User: What is the target?

Advisor: It is the FAD assembly factor SdhE from a Rhodospirillaceae bacterium. The structures and binding effects discussed here are model predictions, so experiments could show something different.

User: The binder is an antibody Fv, and these are the sequences.

Target: MDDRRKRILYRANHRGMTETDRLLGGFADAHLDAMTGPELDEFELLLDQGDNELLSWILADAPDNPDFAGNLVLKRIIAFKNNL

Starting design: VH: QVQLQQSDAELVKPGASVKISCKASGYTFTSNRMHWVKQKPEQGLEWIGYISPSWGIAKYNEKFKGKATLTADKSSSTAYMQLNSLTSEDSAVYFCKMELKHYWGQGTTLTVSS VL: DIVMTQSQKFMSTSLGNRVSVTCKASQNVLLFLAWFQQKPGQSPKTLIYSISKRKSGVPDRFTGSGSGTDFTLTINNVQSEDLAEYFCQQGLSTSLTFGGGTKLEIK

Folding the sequences together gives this model.
Amino acid sequence: MDDRRKRILYRANHRGMTETDRLLGGFADAHLDAMTGPELDEFELLLDQGDNELLSWILADAPDNPDFAGNLVLKRIIAFKNNL
Amino acid sequence: QVQLQQSDAELVKPGASVKISCKASGYTFTSNRMHWVKQKPEQGLEWIGYISPSWGIAKYNEKFKGKATLTADKSSSTAYMQLNSLTSEDSAVYFCKMELKHYWGQGTTLTVSS
Amino acid sequence: DIVMTQSQKFMSTSLGNRVSVTCKASQNVLLFLAWFQQKPGQSPKTLIYSISKRKSGVPDRFTGSGSGTDFTLTINNVQSEDLAEYFCQQGLSTSLTFGGGTKLEIK
């Protein structure tokens, strides 16, 4: 596992909020290994967001920030949540 | 069709070790954490831990650290649980369970001879 | 750990009746609550996940409801094959925890 993926995996699993640790950490465990460079870029943008914002977007099945409307990793995390 | 096929029942002596398998089919094995659950007769369900097949990372219930070792083999899509230093308290049915979509294995009965 | 409590260990009903199995979590578990059915000698079978989503193949007489910490599995028009034990599970934490179970008897 390269250093970039190690950092992403750590950040996804150590949010400090049980809900976002569960959702982002669980998603990363399943999918991070196979992500392309552009997908890693999109995931890192999500990891820079606050937990309350991420959680509200994921639970509502959509972001309320238009900058993230086209983020495909967010859509995949929402799909992950809907099967959990 | 998702299927979790567990290994056959085991009869073992106290102090021995056993390795229970859970062969997955019908989905991408690495896309899902595999949980292990213990059920003693007439008792509830107790979480043992999970294995993340993609990374080989396991997390354990503190009660089962040192008792259980969880592994996965990506090439055979099989998760394994090894139980060590067996006592009669380890006699139970053990289930594998997918985290997503909530499929269960059929269970593996472990009997530790008294 | 998130403690899941099913206060009724045994419930009894008649064919065709409506029964409700309750489950209480020690903290908010959001949407991450599942219900399982277990018949004697069998593995658990998932009925409901995400509080109210029926798993494929589960009859529509099984419904899930609730929010936050208080959850209910309702069985309408109880059938003889519903003789089983019912468990709730929280999935918010990766350290899964289960209710103690409720055994349904049908008279």

Where is the site?

Advisor: It is mostly helical, taking in the target's stretch from Thr18 to Asp33 and its C-terminal end, Phe80 to Leu84. Numbering runs sequentially along each chain, without an antibody scheme. Binder residues are marked heavy or light, and unmarked residues belong to the target. Each variant is compared with the baseline, the best design so far.

User: What does heavy p.Ser54Gly do in CDR-H2?

Advisor: The prediction comes out about level. The serine only grazes Asp29 and Asp33, and glycine makes no steady contact, so little seems to be at stake. The baseline stays.

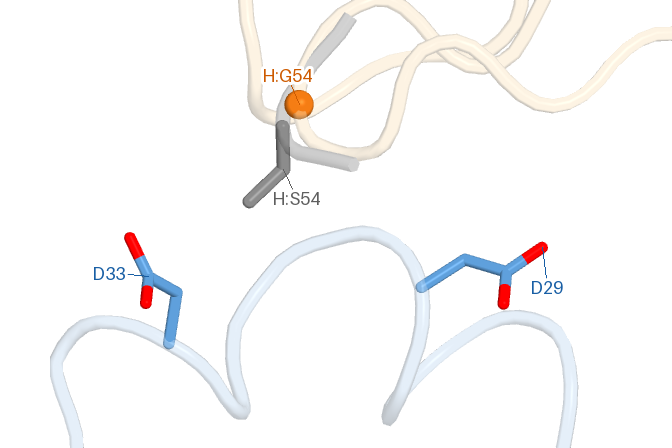
Heavy p.Ser54Gly near Asp29 and Asp33, with the old side chain gray, the new one orange and target residues blue. Only one of the repeated predictions is pictured each time, with dashes for its possible hydrogen bonds; a bond that most other predictions lack is treated as absent in the text.

User: And light p.Leu31Arg, in CDR-L1?

Advisor: There is no real predicted change, and the edit is not kept. Leucine brushes Leu59, while arginine finds no lasting partner, which suggests a peripheral position.

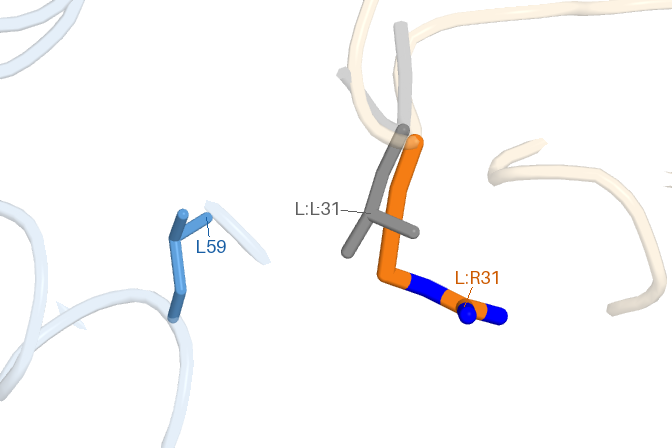
Light p.Leu31Arg with the target's Leu59.

User: How does heavy p.Lys101Pro fare in CDR-H3?

Advisor: It comes out far behind in the prediction. The lysine rests against Asn83, and their backbones share a hydrogen bond. With proline, no reliable binding arrangement emerges. Proline lacks an amide hydrogen and restricts the backbone, so it may disrupt that pairing or the loop's shape.

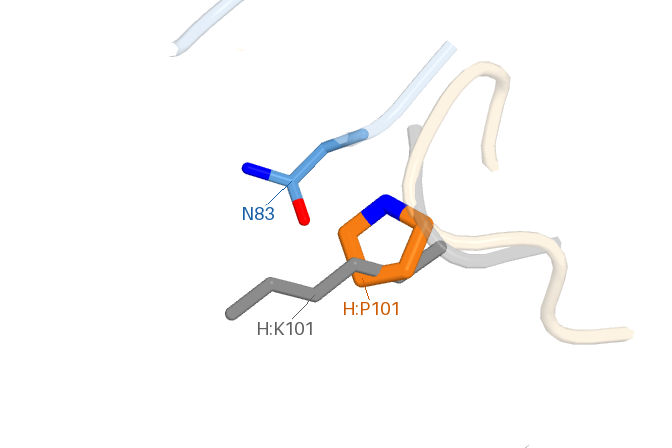
Heavy p.Lys101Pro laid onto the baseline's pose, with Asn83.

User: What about light p.Tyr49Phe, in the framework?

Advisor: The two are roughly tied in the prediction, so tyrosine stays. Either ring lies against Asn83, and the hydroxyl appears dispensable.

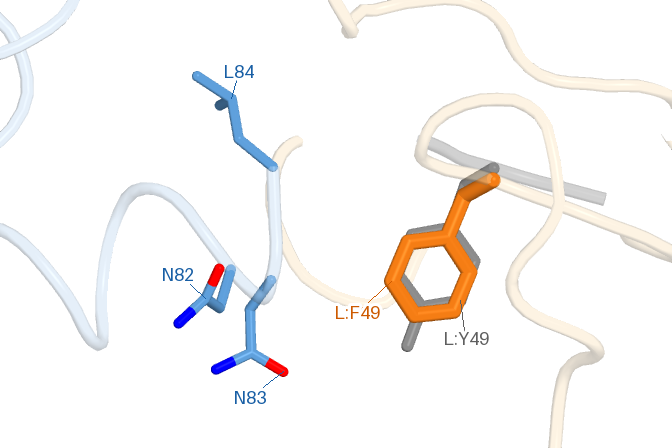
Light p.Tyr49Phe beside Asn82, Asn83 and Leu84.

User: What happens with light p.Ser93Asn in CDR-L3?

Advisor: This variant comes out behind in the prediction. Serine skims Arg22, and asparagine skims both Arg22 and Thr18. Such faint contacts do not explain the setback.

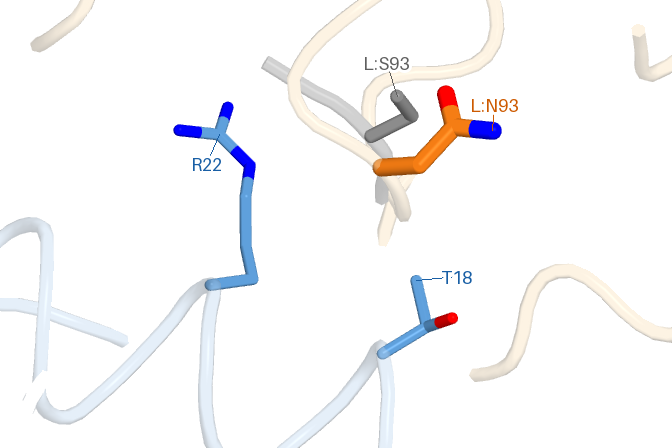
Light p.Ser93Asn near Thr18 and Arg22.

User: And heavy p.Ser52Tyr + p.Ser54Phe, both in CDR-H2?

Advisor: The prediction puts the pair behind. Heavy Ser52 sits against Asp29, whereas the tyrosine contacts Asp29 and Ala30 and hydrogen-bonds to their backbones. The phenylalanine settles on Asp33, which heavy Ser54 only grazes. However, heavy Trp55 loses its packing with Leu32 and Asp33. The new rings may displace a more valuable neighbor, though neither edit can be blamed alone.

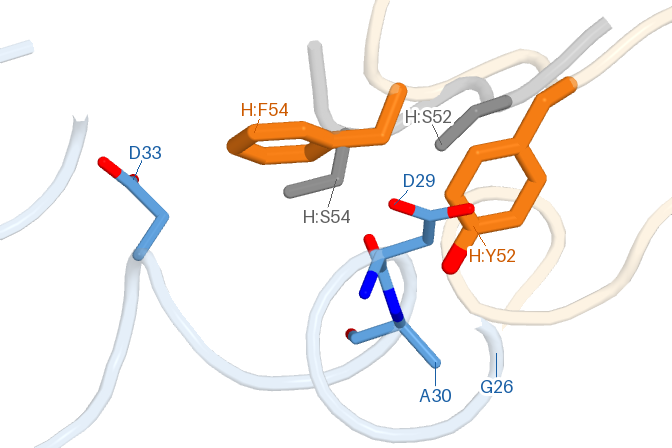
Heavy p.Ser52Tyr + p.Ser54Phe with Asp29, Ala30 and Asp33.

User: What comes of light p.Gly91Ile in CDR-L3?

Advisor: It finishes about even in the prediction, leaving the baseline in place. Isoleucine keeps glycine's backbone hydrogen bond to Arg22 and adds contact with Leu84, but light Leu92 loses its own backbone bond to Arg22. Gain and loss may cancel.

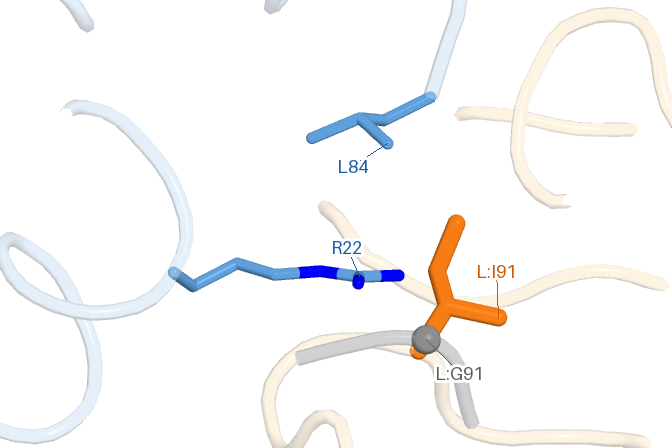
Light p.Gly91Ile with Arg22 and Leu84.

User: How about light p.Lys53Leu + p.Gly91Arg?

Advisor: Together they come out far behind in the prediction. In the baseline, light Lys53 of CDR-L2 lightly touches Asn82, and light Gly91 bonds to Arg22 through its backbone. The variant has no dependable pose. A long, positive side chain near Arg22 could crowd or repel it, but the two edits cannot be separated.

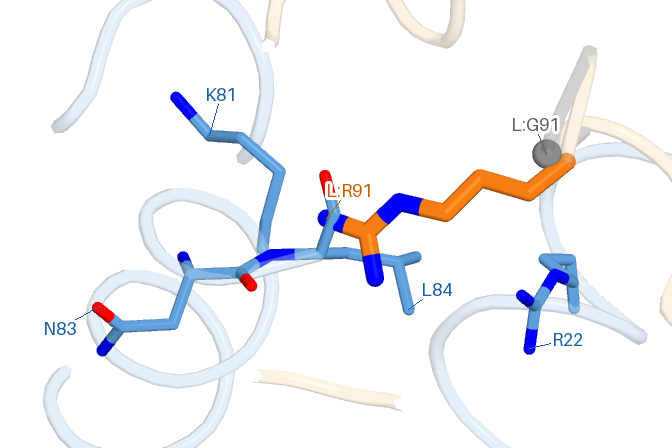
Light p.Gly91Arg laid onto the baseline's pose, with Arg22, Lys81, Asn83 and Leu84.

User: What does light p.Leu30Gly do in CDR-L1?

Advisor: It falls behind in the prediction. Leucine lies against Glu19, and glycine has no side chain to replace that contact. Light Phe32 also loses Lys81, while light Lys53 ends up near that residue's like charge. The leucine may help seat the light chain.

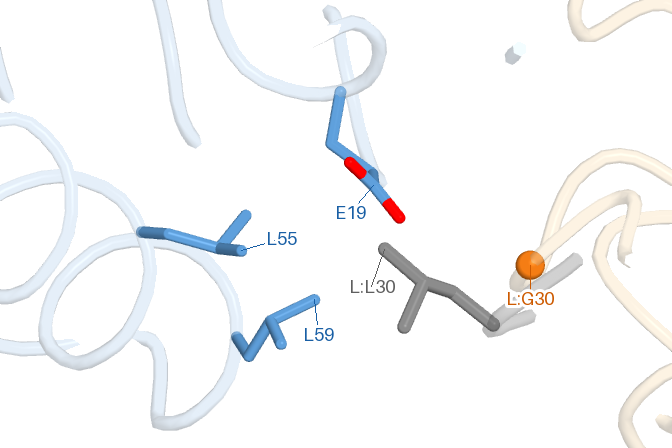
Light p.Leu30Gly with Glu19, Leu55 and Leu59.

User: And heavy p.Ser31Glu, in CDR-H1?

Advisor: This one comes out ahead in the prediction and becomes the baseline. Serine only brushes Ala30 and His31, while the longer glutamate rests against the target's His31. The extra reach plausibly helps, although no salt bridge is modelled.

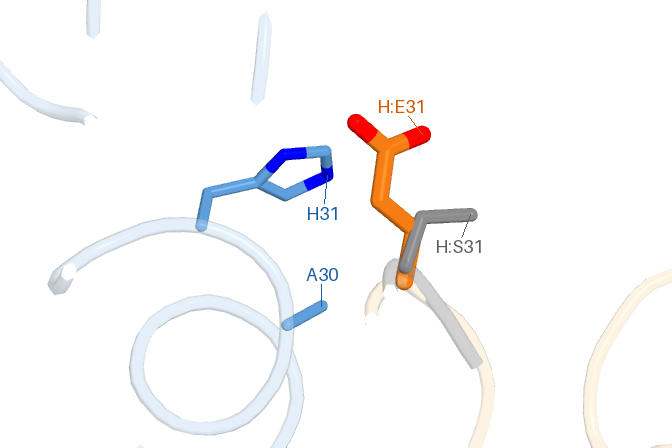
Heavy p.Ser31Glu beside the target's Ala30 and His31.

User: What about heavy p.Ser52Arg + light p.Gly91Tyr?

Advisor: The prediction leaves this pair far behind. Beforehand, heavy Ser52 just touches Asp29 and light Gly91 has its backbone bond to Arg22. Afterward, no trustworthy placement is found. Both edits add considerable bulk, so crowding is possible at either position.

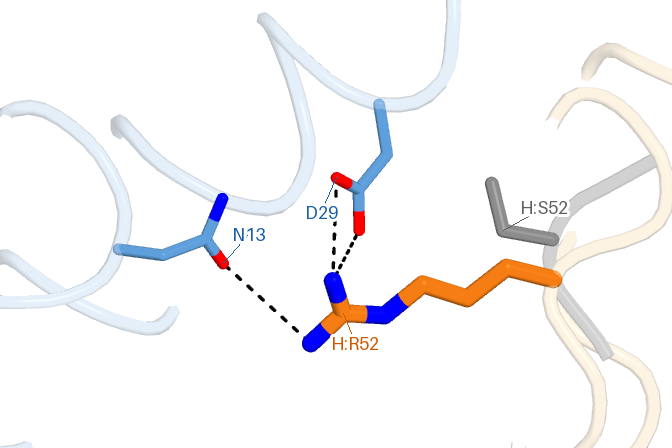
Heavy p.Ser52Arg near Asn13 and Asp29.

User: How does heavy p.Arg33Ile do in CDR-H1?

Advisor: It moves ahead in the prediction and is carried forward. The arginine forms a salt bridge with Asp29 but also lies near the positive Arg22. Isoleucine drops both charge interactions and fits against Asp29 and Ala30. Heavy Tyr50 now contacts and hydrogen-bonds to Asp29, and heavy Ser52 bonds to its backbone.

There are losses too: heavy Glu31 leaves His31, heavy Lys101 stops packing against Asn83, and light Leu92 gives up its bond to Arg22. Relieved repulsion and new partners for Asp29 seem to outweigh them.

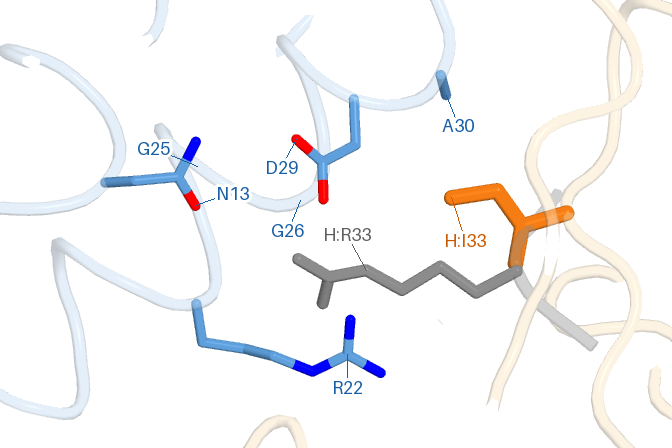
Heavy p.Arg33Ile with Arg22, Asp29 and Ala30.

User: And heavy p.Leu100Gln + light p.Ser50Gln?

Advisor: The pair comes out ahead in the prediction, and both edits join the baseline. In CDR-H3, leucine lies against Phe80, Asn83 and Leu84. Glutamine keeps the first two contacts and hydrogen-bonds to the Phe80 backbone. In CDR-L2, serine hardly reaches Leu84, whereas glutamine meets Asn82 and bonds to the backbones of Lys81 and Leu84.

Heavy Lys101 regains its Asn83 packing, while heavy Trp55 stops packing against Asp29 and heavy Glu99 against Phe80. The end of a helix often exposes backbone carbonyls, which could make glutamine amides good partners here. Neither edit can take sole credit.

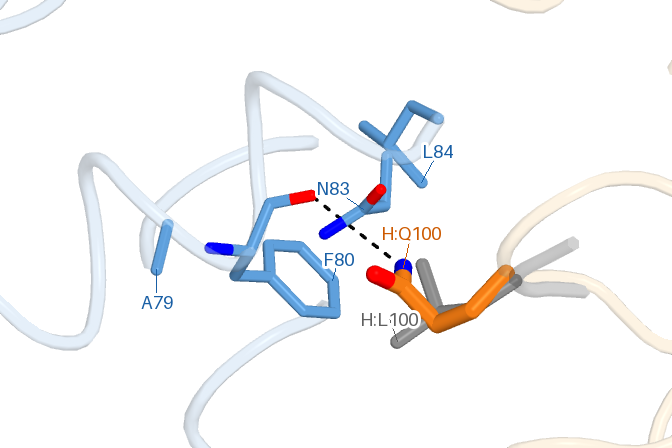
Heavy p.Leu100Gln with Phe80, Asn83 and Leu84.

User: What happens with light p.Ser93Phe?

Advisor: It lands far behind in the prediction. Serine only skims Thr18 and Arg22, while phenylalanine presses against Thr18, and heavy Trp55 recovers its Asp29 packing. These contacts do not account for the drop. Since asparagine also trails, the loop may prefer a small residue here.

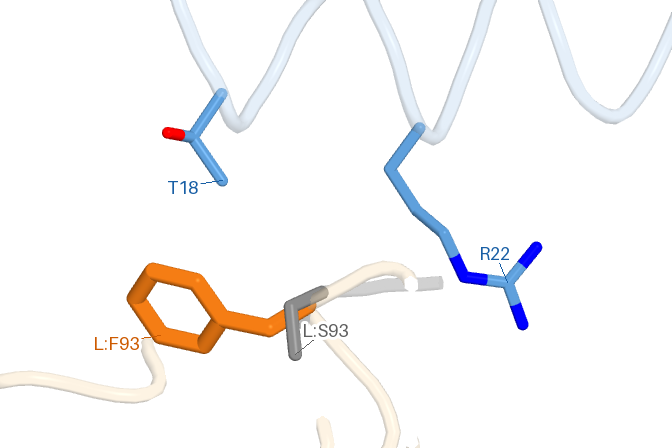
Light p.Ser93Phe near Thr18 and Arg22.

User: And heavy p.Gln100Arg?

Advisor: Arginine comes out behind in the prediction. It keeps the Asn83 contact but loses both glutamine's packing with Phe80 and its hydrogen bond to that backbone. The shorter, neutral amide apparently fits this spot better.

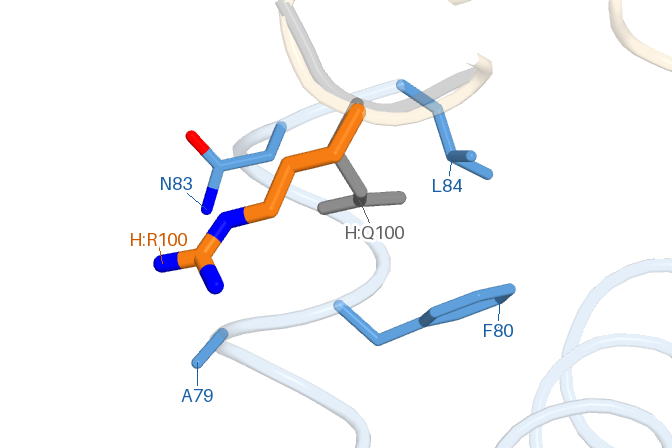
Heavy p.Gln100Arg with Phe80, Asn83 and Leu84.

User: What about heavy p.Lys59His + light p.Leu30Tyr?

Advisor: In the prediction, this variant comes out far behind. Heavy Lys59, in CDR-H2, hydrogen-bonds to Asn13 and forms a salt bridge with Asp29, whereas histidine merely grazes Asp29. Heavy Tyr50 also loses its packing there. The new tyrosine keeps leucine's Glu19 contact, adds a hydrogen bond to it, and reaches Leu55 and Leu59, while heavy Glu31 returns to His31. The losses around Asp29 may dominate, but neither edit is tested alone.

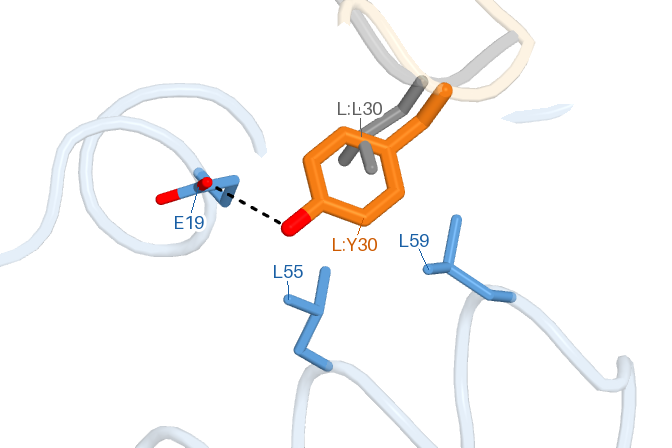
Light p.Leu30Tyr with Glu19, Leu55 and Leu59.

User: Which design is best overall?

Advisor: It is the one carrying heavy p.Ser31Glu + p.Arg33Ile + p.Leu100Gln + light p.Ser50Gln. It comes out far ahead of the start in the prediction, with a confidently modelled interface.

Final design: VH: QVQLQQSDAELVKPGASVKISCKASGYTFTENIMHWVKQKPEQGLEWIGYISPSWGIAKYNEKFKGKATLTADKSSSTAYMQLNSLTSEDSAVYFCKMEQKHYWGQGTTLTVSS VL: DIVMTQSQKFMSTSLGNRVSVTCKASQNVLLFLAWFQQKPGQSPKTLIYQISKRKSGVPDRFTGSGSGTDFTLTINNVQSEDLAEYFCQQGLSTSLTFGGGTKLEIK

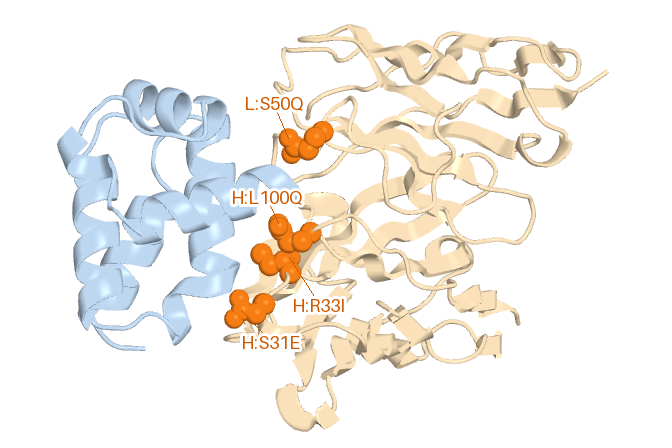
The final complex, with the target pale blue, the binder pale orange and the changed side chains as orange spheres.

User: So what does this target want from a binder?

Advisor: Around Asp29, the predictions favor a salt bridge from heavy Lys59 and hydrogen bonds from heavy Tyr50 and Ser52. Nearby, the large ring of heavy Trp55 covers Met1, Leu9, Leu32 and Asp33, and uncharged heavy Ile33 meets Ala30. Heavy Glu31 is favored over serine when introduced, though its His31 contact does not persist.

Arg22 is met by the negative heavy Glu99 and the backbone of light Gly91, with light Leu30 and Leu92 supplying nonpolar contact at Glu19. At the C-terminal end, the predictions favor backbone recognition by heavy Gln100, light Gln50 and the main chain of heavy Lys101, flanked by aromatic light Phe32 and Tyr49.

They disfavor positive charge near Arg22, proline at heavy 101, arginine at heavy 100, glycine at light 30 and larger residues at light 93. Bulky residues at heavy 52, and arginine or tyrosine at light 91, are also suspect, though they appear only in paired edits. Added contacts do not guarantee better predicted binding, especially when existing ones are lost.